Reviewing a helical minibinder against a Streptomyces peptidoglycan-binding domain

The target is a peptidoglycan-binding domain-containing protein from Streptomyces; domains of this family typically help proteins hold on to the bacterial cell wall. The binder is a helical minibinder of 89 residues. Everything below, structures and outcomes alike, is computed from predicted complexes judged at the binding interface; nothing has been measured.

Target sequence: MRIRKNSTRLGIAAAVSAFAIAMSGGTAQASTTAPTIGDGYANNGNAVWCIQHSLNWARNIHQIPWEPTWPEIAEDGKWGPSTKAAVVAFQRNYDWMVTPDGYVGPETGSVLLPLGEGYYNGTAAKPGYCYQYIPTKA

Starting binder sequence: NEKLKEELKEIIFEIMEKADEELTRDEFRKFHFGILKIMKEVMKLPNFDFKKFLELMKEFLKNPSENPPKHYEELVEELKKILEEYKNQ

Co-folded model of the target and the binder:
């Protein structure tokens, strides 16, 4: 059993035990219904952690086709200037497809989700914990 | 011209959504990188005609395959061929 809401203070790959029961909100089953994350949004801490971890994973572990342009950021589940700057820098690598505006909406999330850690992000066929939190296009 | 790029962006997102449903994580990542690398290169090219890319991607969506991983690999390879033909003009 995994507690996913308390993982934000430990950094990389720190998992907290949470109930893996469908009782954890129940309605955000797909990335296509996840809220946008960014300045002025609610910024659920689990969603922010998932974005932070995906950015760090893409930077550190995933062989991206160009040198990453942002430093590793804290995976603390708190939206702030460092996380925003990393999102903007990430978006600039895809500026033909997304606007580098610092918001993780459906377009940015569609690009970011597959570049994160597979255990956490997954796919539609085999969703991970973060699948429900990273917004994607319908 | 601007319309073609916007239409191409939208069809790539649609293909990515299908890939998320049809491929394993590793297969999706390989496809994703292939597409992003090609697109990043072609967007820098002067006078690149995106019509062939768009037509190929539309045909791809119309013709589902019993072997999705190979089907997605073939899409990437055909896009590479179009890019190489442009470079040889």
């Amino acid at each position: 059993m995994r507690i996913r809401k308390n993982s934000t203070r430990l950094g990389i790959a720190a998992a907290v035990s949470a109930f893996a029961i469908a009782m954890s909100g129940g309605t955000a089953q797909a990335s296509t219904t996840a809220p946008t994350i960014g300045d002025g949004y609610a910024n659920n801490g689990n969603a922010v952690w998932c974005i932070q971890h995906s950015l760090n994973w893409a930077r550190n572990i995933h062989q991206i086709p160009w040198e990453p342009t942002w430093p590793e950021i804290a995976e603390d589940g708190k939206w702030g200037p460092s996380t925003k700057a990393a999102v903007v820098a990430f978006q600039r690598n895809y500026d033909w497809m997304v606007t580098p505006d610092g918001y993780v909406g459906p377009e940015t999330g569609s690009v970011l989700l597959p570049l994160g850690e597979g255990y956490y992000n997954g796919t539609a066929a085999k969703p991970g914990y973060c699948y429900q939190y990273i917004p994607t296009k319908a | 011209n601007e319309k073609l790029k916007e239409e191409l962006k939208e069809i790539i997102f649609e293909i990515m959504e299908k890939a998320d449903e049809e491929l394993t994580r590793d297969e999706f990542r390989k496809f994703h990188f292939g597409i992003l690398k090609i697109m990043k290169e072609v967007m820098k090219l002067p006078n690149f005609d995106f019509k062939k890319f768009l037509e190929l991607m539309k045909e791809f969506l119309k013709n589902p395959s019993e072997n999705p991983p190979k089907h997605y690999e073939e899409l990437v390879e055909e896009l590479k061929k179009i890019l190489e033909e442009y470079k040889n003009q």

The site on the target combines helices and loops. Its helices offer a greasy surface made of W96, M97, V111, P114 and L115, with the acidic E107 close by. Loops at the edge add I61, Q63, I64, P65 and W66 on one side, and T123, A124 and the basic K137 elsewhere. The binder covers this surface with its first two helices. From helix 1, K9 pairs with E107, I12 rests on W96, F13 lies against M97, E107, S110 and K137, and D20 reaches T123, A124 and Y131. From helix 2, F33, L36, M39, K40 and M43 cover the loop residues and W96. Each mutant below is made from the best design so far and compared with it.

The first mutant carries K9H. K9, on helix 1 of the binder, packs against the target's M97 and forms a salt bridge with E107. The mutant scores far below the starting design, which remains the best design so far. The predicted pose is too uncertain for the new contacts to be read. Histidine is a less dependable positive charge than lysine, so a weaker partner for E107 is a plausible reason.

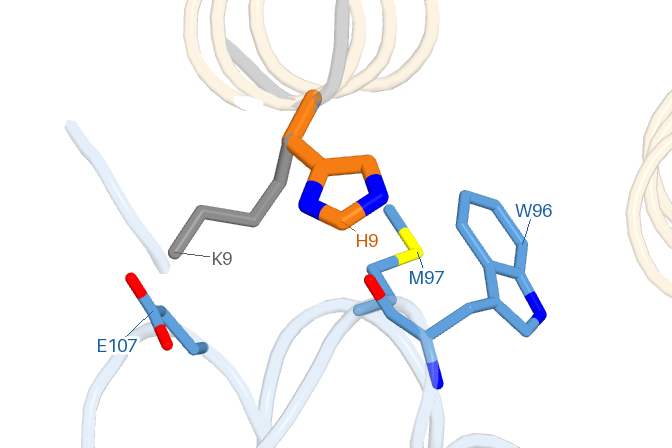
K9H laid onto the earlier design's pose, with the old side chain in gray, the new one in orange and target residues W96, M97 and E107 in blue. The close-ups each come from a single predicted structure, whose polar contacts are dashed; a bond that most other predictions lack is treated as absent in the text.

The next mutant combines D20E on helix 1 with F33L on helix 2. D20 packs on T123 and hydrogen-bonds to Y131 and to the backbone of A124, while F33 covers Q63, I64, P65 and L115. This pair is predicted to improve binding, and both changes are carried forward. E20 keeps T123 and the A124 backbone but gives up Y131; L33 settles on I64 and L115 alone. Elsewhere, H32 gains a bond to the backbone of V111, and K40 gains one to N93. Those gains may matter more than the two altered side chains, but the two changes cannot be credited separately.

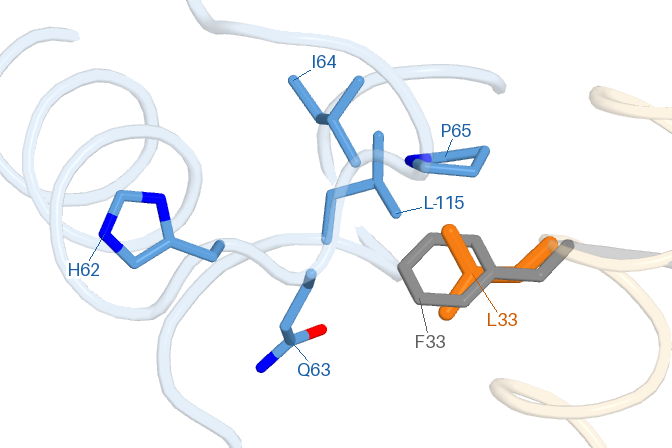
F33L, shown with target residues H62, Q63, I64, P65 and L115.

Another pair is F13Y with K40Q. F13 packs on M97, E107, S110 and K137; K40 packs on W66 and hydrogen-bonds to N93, both side chain and backbone. The mutant comes out far behind in the prediction, and neither change is kept. Y13 holds only M97 and K137, and Q40 keeps W66 but loses both bonds to N93. Losing polar contacts at N93 probably hurts, though the pair leaves open which change does the damage.

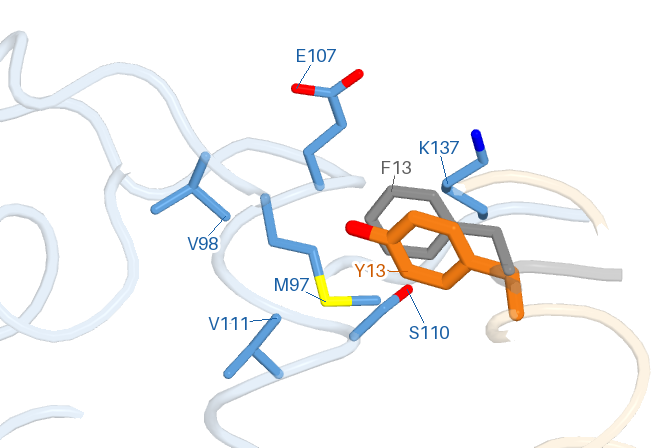
F13Y, shown with target residues M97, V98, E107, S110, V111 and K137.

Three changes come together next: I12V, L36I and K40H. I12 packs on W96, L36 on Y94 and W96, and K40 again on W66 with its bonds to N93. This mutant is far inferior by the score, so the best design so far stands. V12 still meets W96 and I36 even adds W66, but H40 loses N93, and bonds made by E20 and H32 to the target's backbone disappear. The lost polar contacts are a likely part of the reason; the share of each change is unknown.

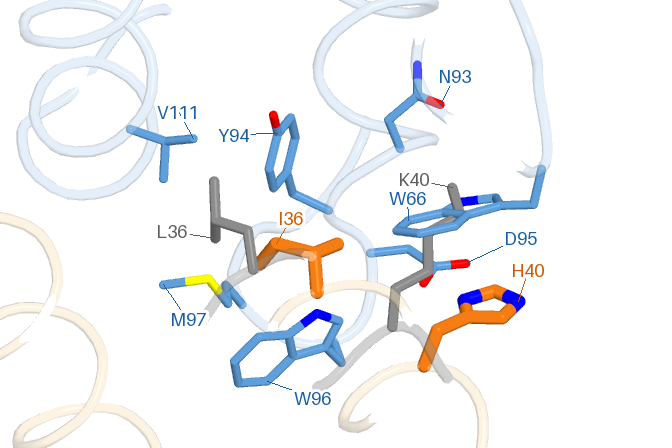
L36I and K40H, shown with target residues W66, N93, Y94, D95, W96, M97 and V111.

In the E21R mutant, a single residue on helix 1 changes from acidic to basic. E21 has no steady contact with the target. The change is predicted to improve binding and is carried forward. R21 makes no steady contact either; the differences lie elsewhere, where I12 now also reaches M97 and R29 bonds to Q63. How a change at position 21 would bring that about is not something the contacts explain.

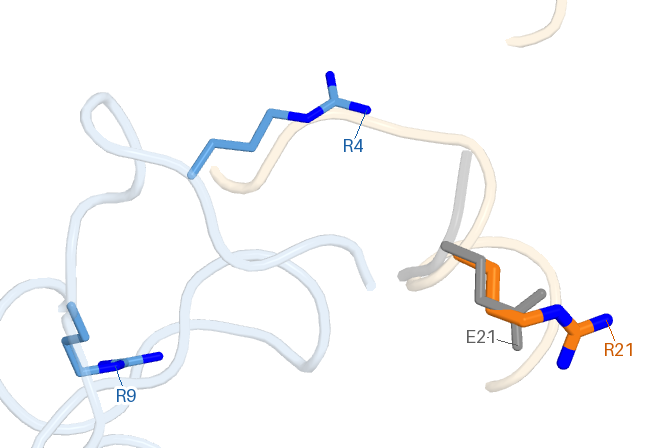
E21R, shown with target residues R4 and R9.

The following mutant has E6K and E17D on helix 1 and R25G on helix 2. E6 touches nothing steadily, and E17 only grazes A138. R25 does much more: it bonds to the backbone of G116 and packs on G118, G122 and T123. The mutant scores above the best design so far, and all three changes are kept. K6 and D17 have no steady contacts, G25 merely brushes T123, and R29 loses its contacts with Q63. The interface has therefore given up contacts while its score has risen, which the contacts do not explain, and no one change can be given the credit.

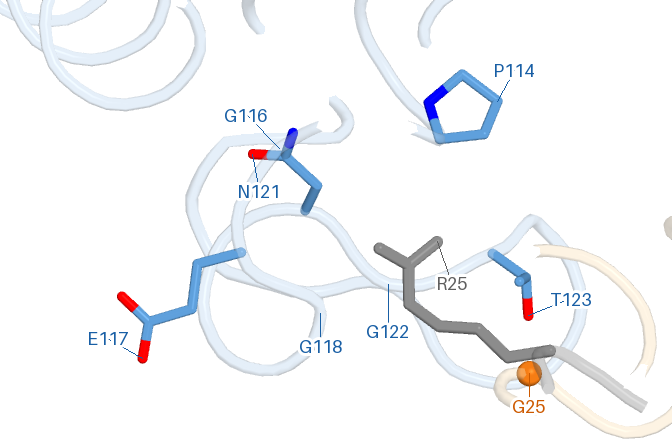
R25G, shown with target residues P114, G116, E117, G118, N121, G122 and T123.

L36F enlarges a side chain in the middle of helix 2. L36 packs on the target's Y94, V111 and L115. The mutant is predicted to impair binding severely and is set aside. F36 touches Y94, W96, M97 and V111 but leaves L115, and H32 loses its bond to the backbone of V111. The bulkier ring probably fits less well here, even though it touches as many residues as before.

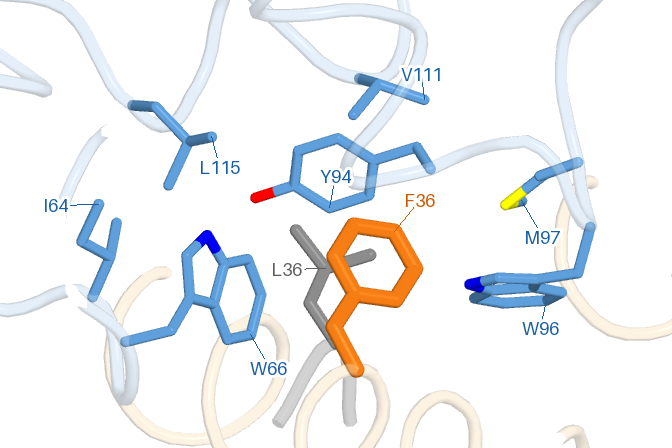
L36F, shown with target residues I64, W66, Y94, W96, M97, V111 and L115.

F13E puts an acid in place of the aromatic ring on helix 1. F13 still packs on M97, E107, S110 and K137. The mutant falls far below the best design so far, which is unchanged. E13 forms a salt bridge with K137 but loses its other contacts. The likely reason is that one ion pair does not repay the lost greasy contact, particularly with the target's acidic E107 nearby.

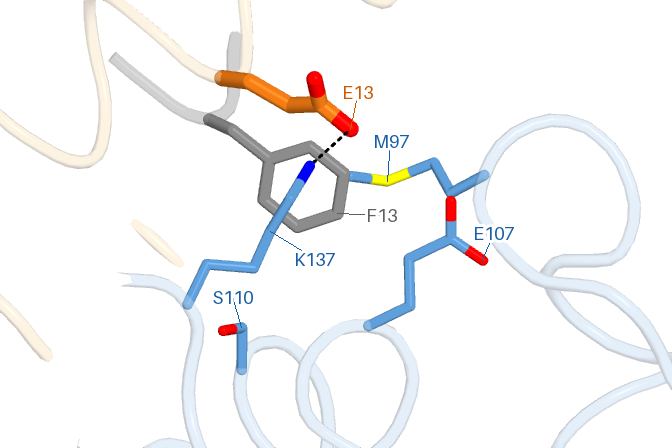
F13E, shown with target residues M97, E107, S110 and K137.

The mutant with R29Y and H32L changes two neighbors on helix 2. R29 only grazes P114, G116 and G118, while H32 bonds to the backbone of V111 and packs on V111, P114 and L115. The score is essentially level with the best design so far, and the changes are not carried forward. Y29 finds I61, and L32 keeps P114 and L115 but loses V111. New contact in one place may offset loss in the other, though the pair cannot show this.

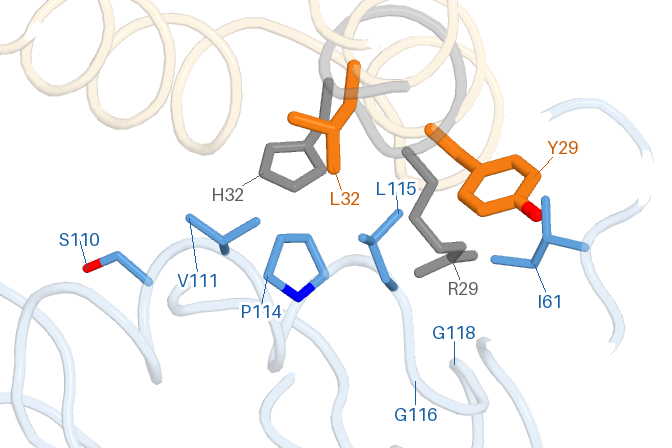
H32L and R29Y, shown with target residues I61, S110, V111, P114, L115, G116 and G118.

F13I returns to helix 1, where F13 has the same four neighbors: M97, E107, S110 and K137. By the score, the mutant is far inferior, and phenylalanine stays. I13 is greasy too, but it touches only M97. The smaller, non-aromatic side chain probably leaves too much of this surface uncovered.

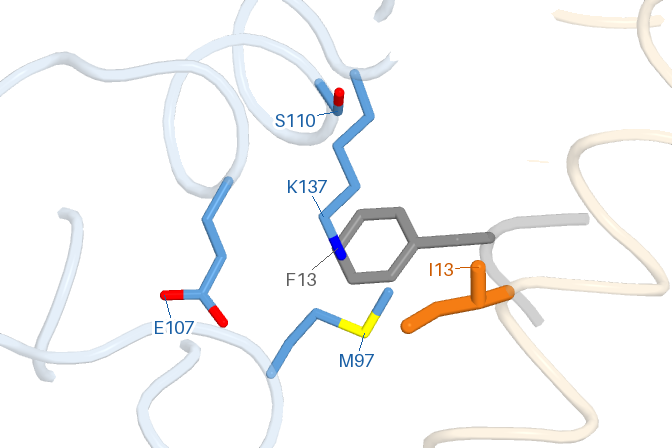
F13I, shown with target residues M97, E107, S110 and K137.

E10M, R29Y and L36Q are combined in the next mutant. E10 sits near the target's E107, a pairing of like charges; R29 grazes P114, G116 and G118; L36 packs on Y94, V111 and L115. The mutant comes out far behind in the prediction and is dropped. M10 has no steady contact, Y29 reaches I61 and L115, and Q36 keeps Y94 and meets W96 but leaves V111 and L115. E20 also loses its contacts with T123 and A124. A polar side chain at 36 is a poor match for greasy neighbors, which may contribute, but the three changes are not separated.

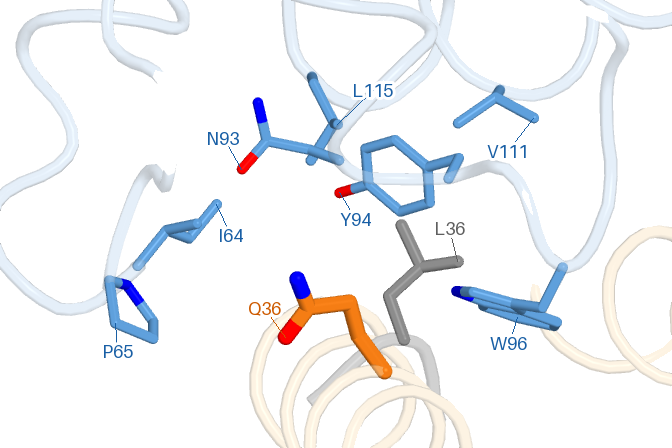
L36Q, shown with target residues I64, P65, N93, Y94, W96, V111 and L115.

M39L swaps one greasy side chain for another on helix 2. M39 packs on the target's W96. The mutant scores below the best design so far and is not kept. L39 still packs on W96, and K5 and L8 now reach that residue as well, while K40 meets W66. The contacts do not account for the poorer score.

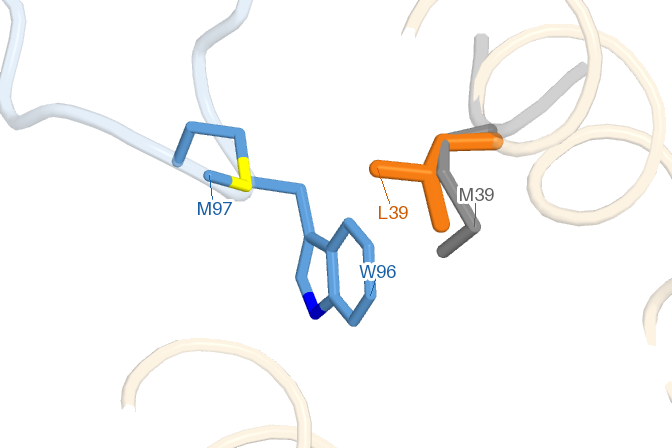
M39L, shown with target residues W96 and M97.

K81Q and E84K lie on helix 4, where neither original residue has a steady contact with the target. The mutant is neither better nor worse to any meaningful degree, and the best design so far remains in place. Q81 and K84 do not touch the target either, which fits the flat result.

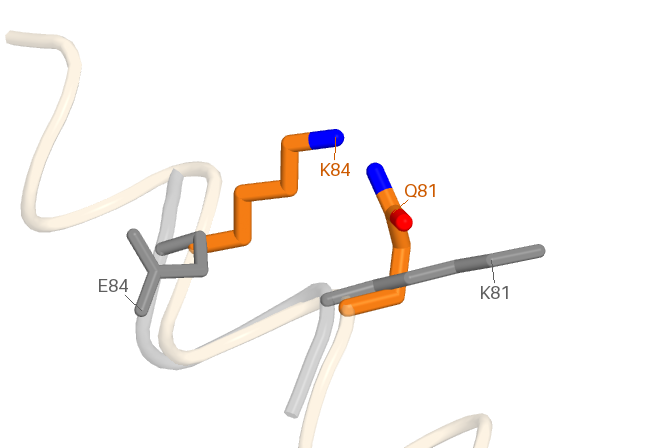
K81Q and E84K, with no target residue close enough to be drawn.

K9H appears again, now in the improved background. K9 still packs on M97 and pairs with E107. Binding is predicted to be far weaker, so lysine stays. This time the pose can be read: H9 packs on M97 and bonds to its backbone, but the salt bridge is gone. R29 gains two bonds to the target's backbone, which do not make up the difference. Loss of the charge pair with E107 is the likeliest reason.

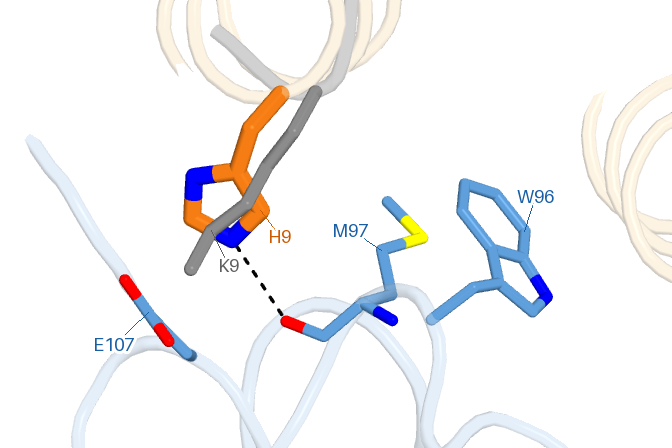
K9H in the improved background, shown with target residues W96, M97 and E107.

M39I places a branched side chain where M39 packs on W96. The mutant is inferior by the score, and methionine is retained. I39 touches both W96 and M97, and K5, L8 and F50 also come to W96. As with leucine, more contact goes with a poorer prediction, and the contacts offer no clear reason.

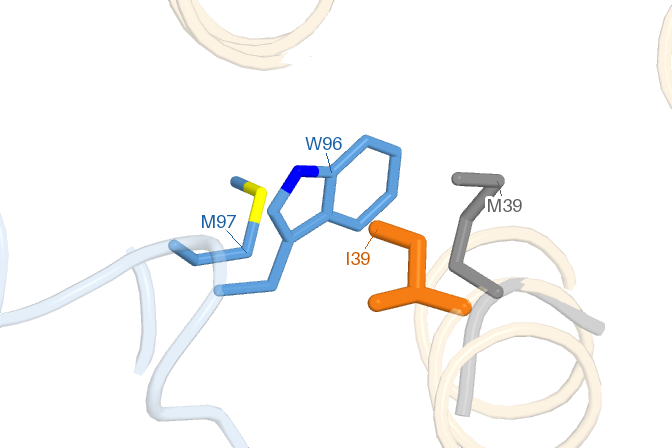
M39I, shown with target residues W96 and M97.

F13Y now stands alone, without a change at K40. F13 packs on M97, E107, S110 and K137. The mutant is superior by the score, and tyrosine is carried forward. Y13 keeps all four neighbors and adds hydrogen bonds to E107 and to the backbone of M97. K9 also reaches W96, and L36 gains a bond to Y94 through its own backbone. The likely reason is that tyrosine keeps the aromatic ring and adds a polar group that this mixed surface can use.

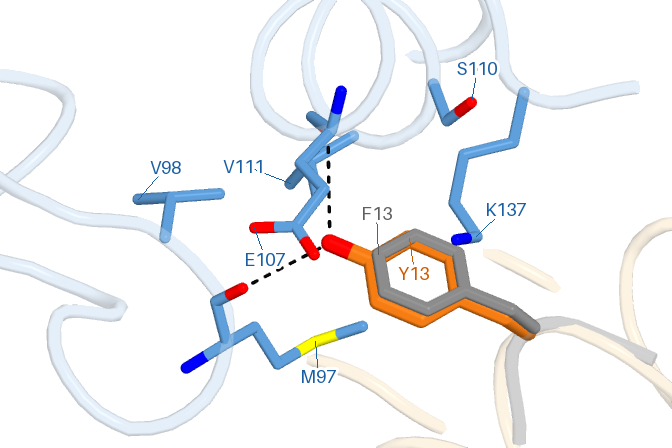
F13Y on its own, shown with target residues M97, V98, E107, S110, V111 and K137.

Y13F, D17A and M43K come together in another mutant. Y13 has the packing and hydrogen bonds just described, D17 has no steady contact, and M43 packs on W96. The mutant comes out behind in the prediction, and none of its changes is kept. F13 keeps the packing but loses the bonds, A17 grazes K137 and A138, and K43 exchanges W96 for a salt bridge with D95. The lost bonds at 13 and lost greasy contact at 43 may both count, but their shares are unknown.

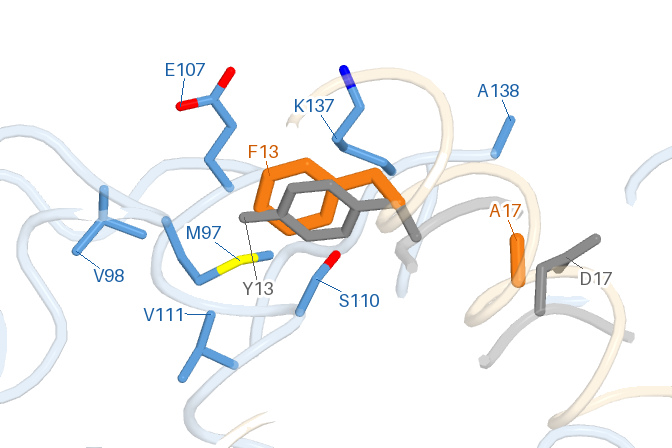
Y13F and D17A, shown with target residues M97, V98, E107, S110, V111, K137 and A138.

The best design overall is therefore the one completed by F13Y. It carries E6K, F13Y, E17D, D20E, E21R, R25G and F33L, and it is predicted to bind far better than the starting design, with a confidently modelled interface.

Final binder sequence: NEKLKKELKEIIYEIMDKAERELTGDEFRKFHLGILKIMKEVMKLPNFDFKKFLELMKEFLKNPSENPPKHYEELVEELKKILEEYKNQ

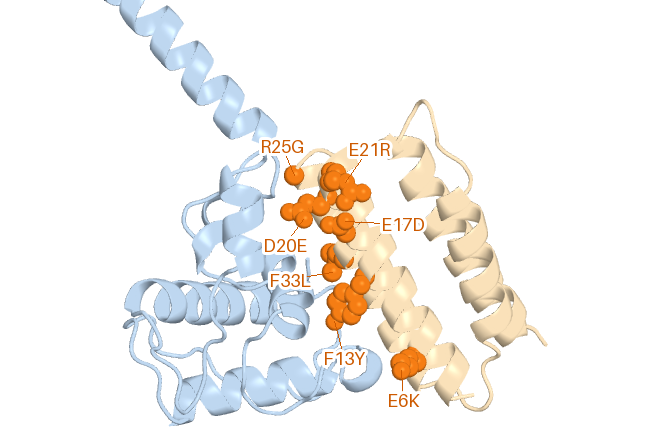
The whole final complex, with the target in pale blue, the binder in pale orange and the side chains that differ from the start as orange spheres.

What this target wants, as far as the predictions show, is a greasy core framed by well-placed polar contacts. At position 9 they favor lysine, which pairs with the target's E107; histidine does far worse in both backgrounds. At 13 they favor an aromatic ring, best as tyrosine, beside M97, E107, S110 and K137. Isoleucine and glutamate are both poor there, and tyrosine's one bad result comes alongside K40Q.

On helix 2, leucine at 36 suits Y94, V111 and L115. Phenylalanine is clearly worse on its own, while isoleucine and glutamine fail only in company with other changes. Methionine is favored at 39 against W96, for reasons the contacts do not reveal. Lysine at 40, near N93, and methionine at 43, on W96, look worth keeping, though their replacements were never seen alone. Glutamate at 20 and leucine at 33 are favored as a pair, and glycine at 25 only as part of a group. Arginine at 21 helps by itself, without a visible cause.

The things to avoid are losing the positive charge opposite E107, placing an acid at 13, and crowding position 36 with a larger ring. It is also unwise to count contacts as if each were a gain: R25G arrives with fewer and the mutant scores better, while both replacements at M39 bring more and score worse.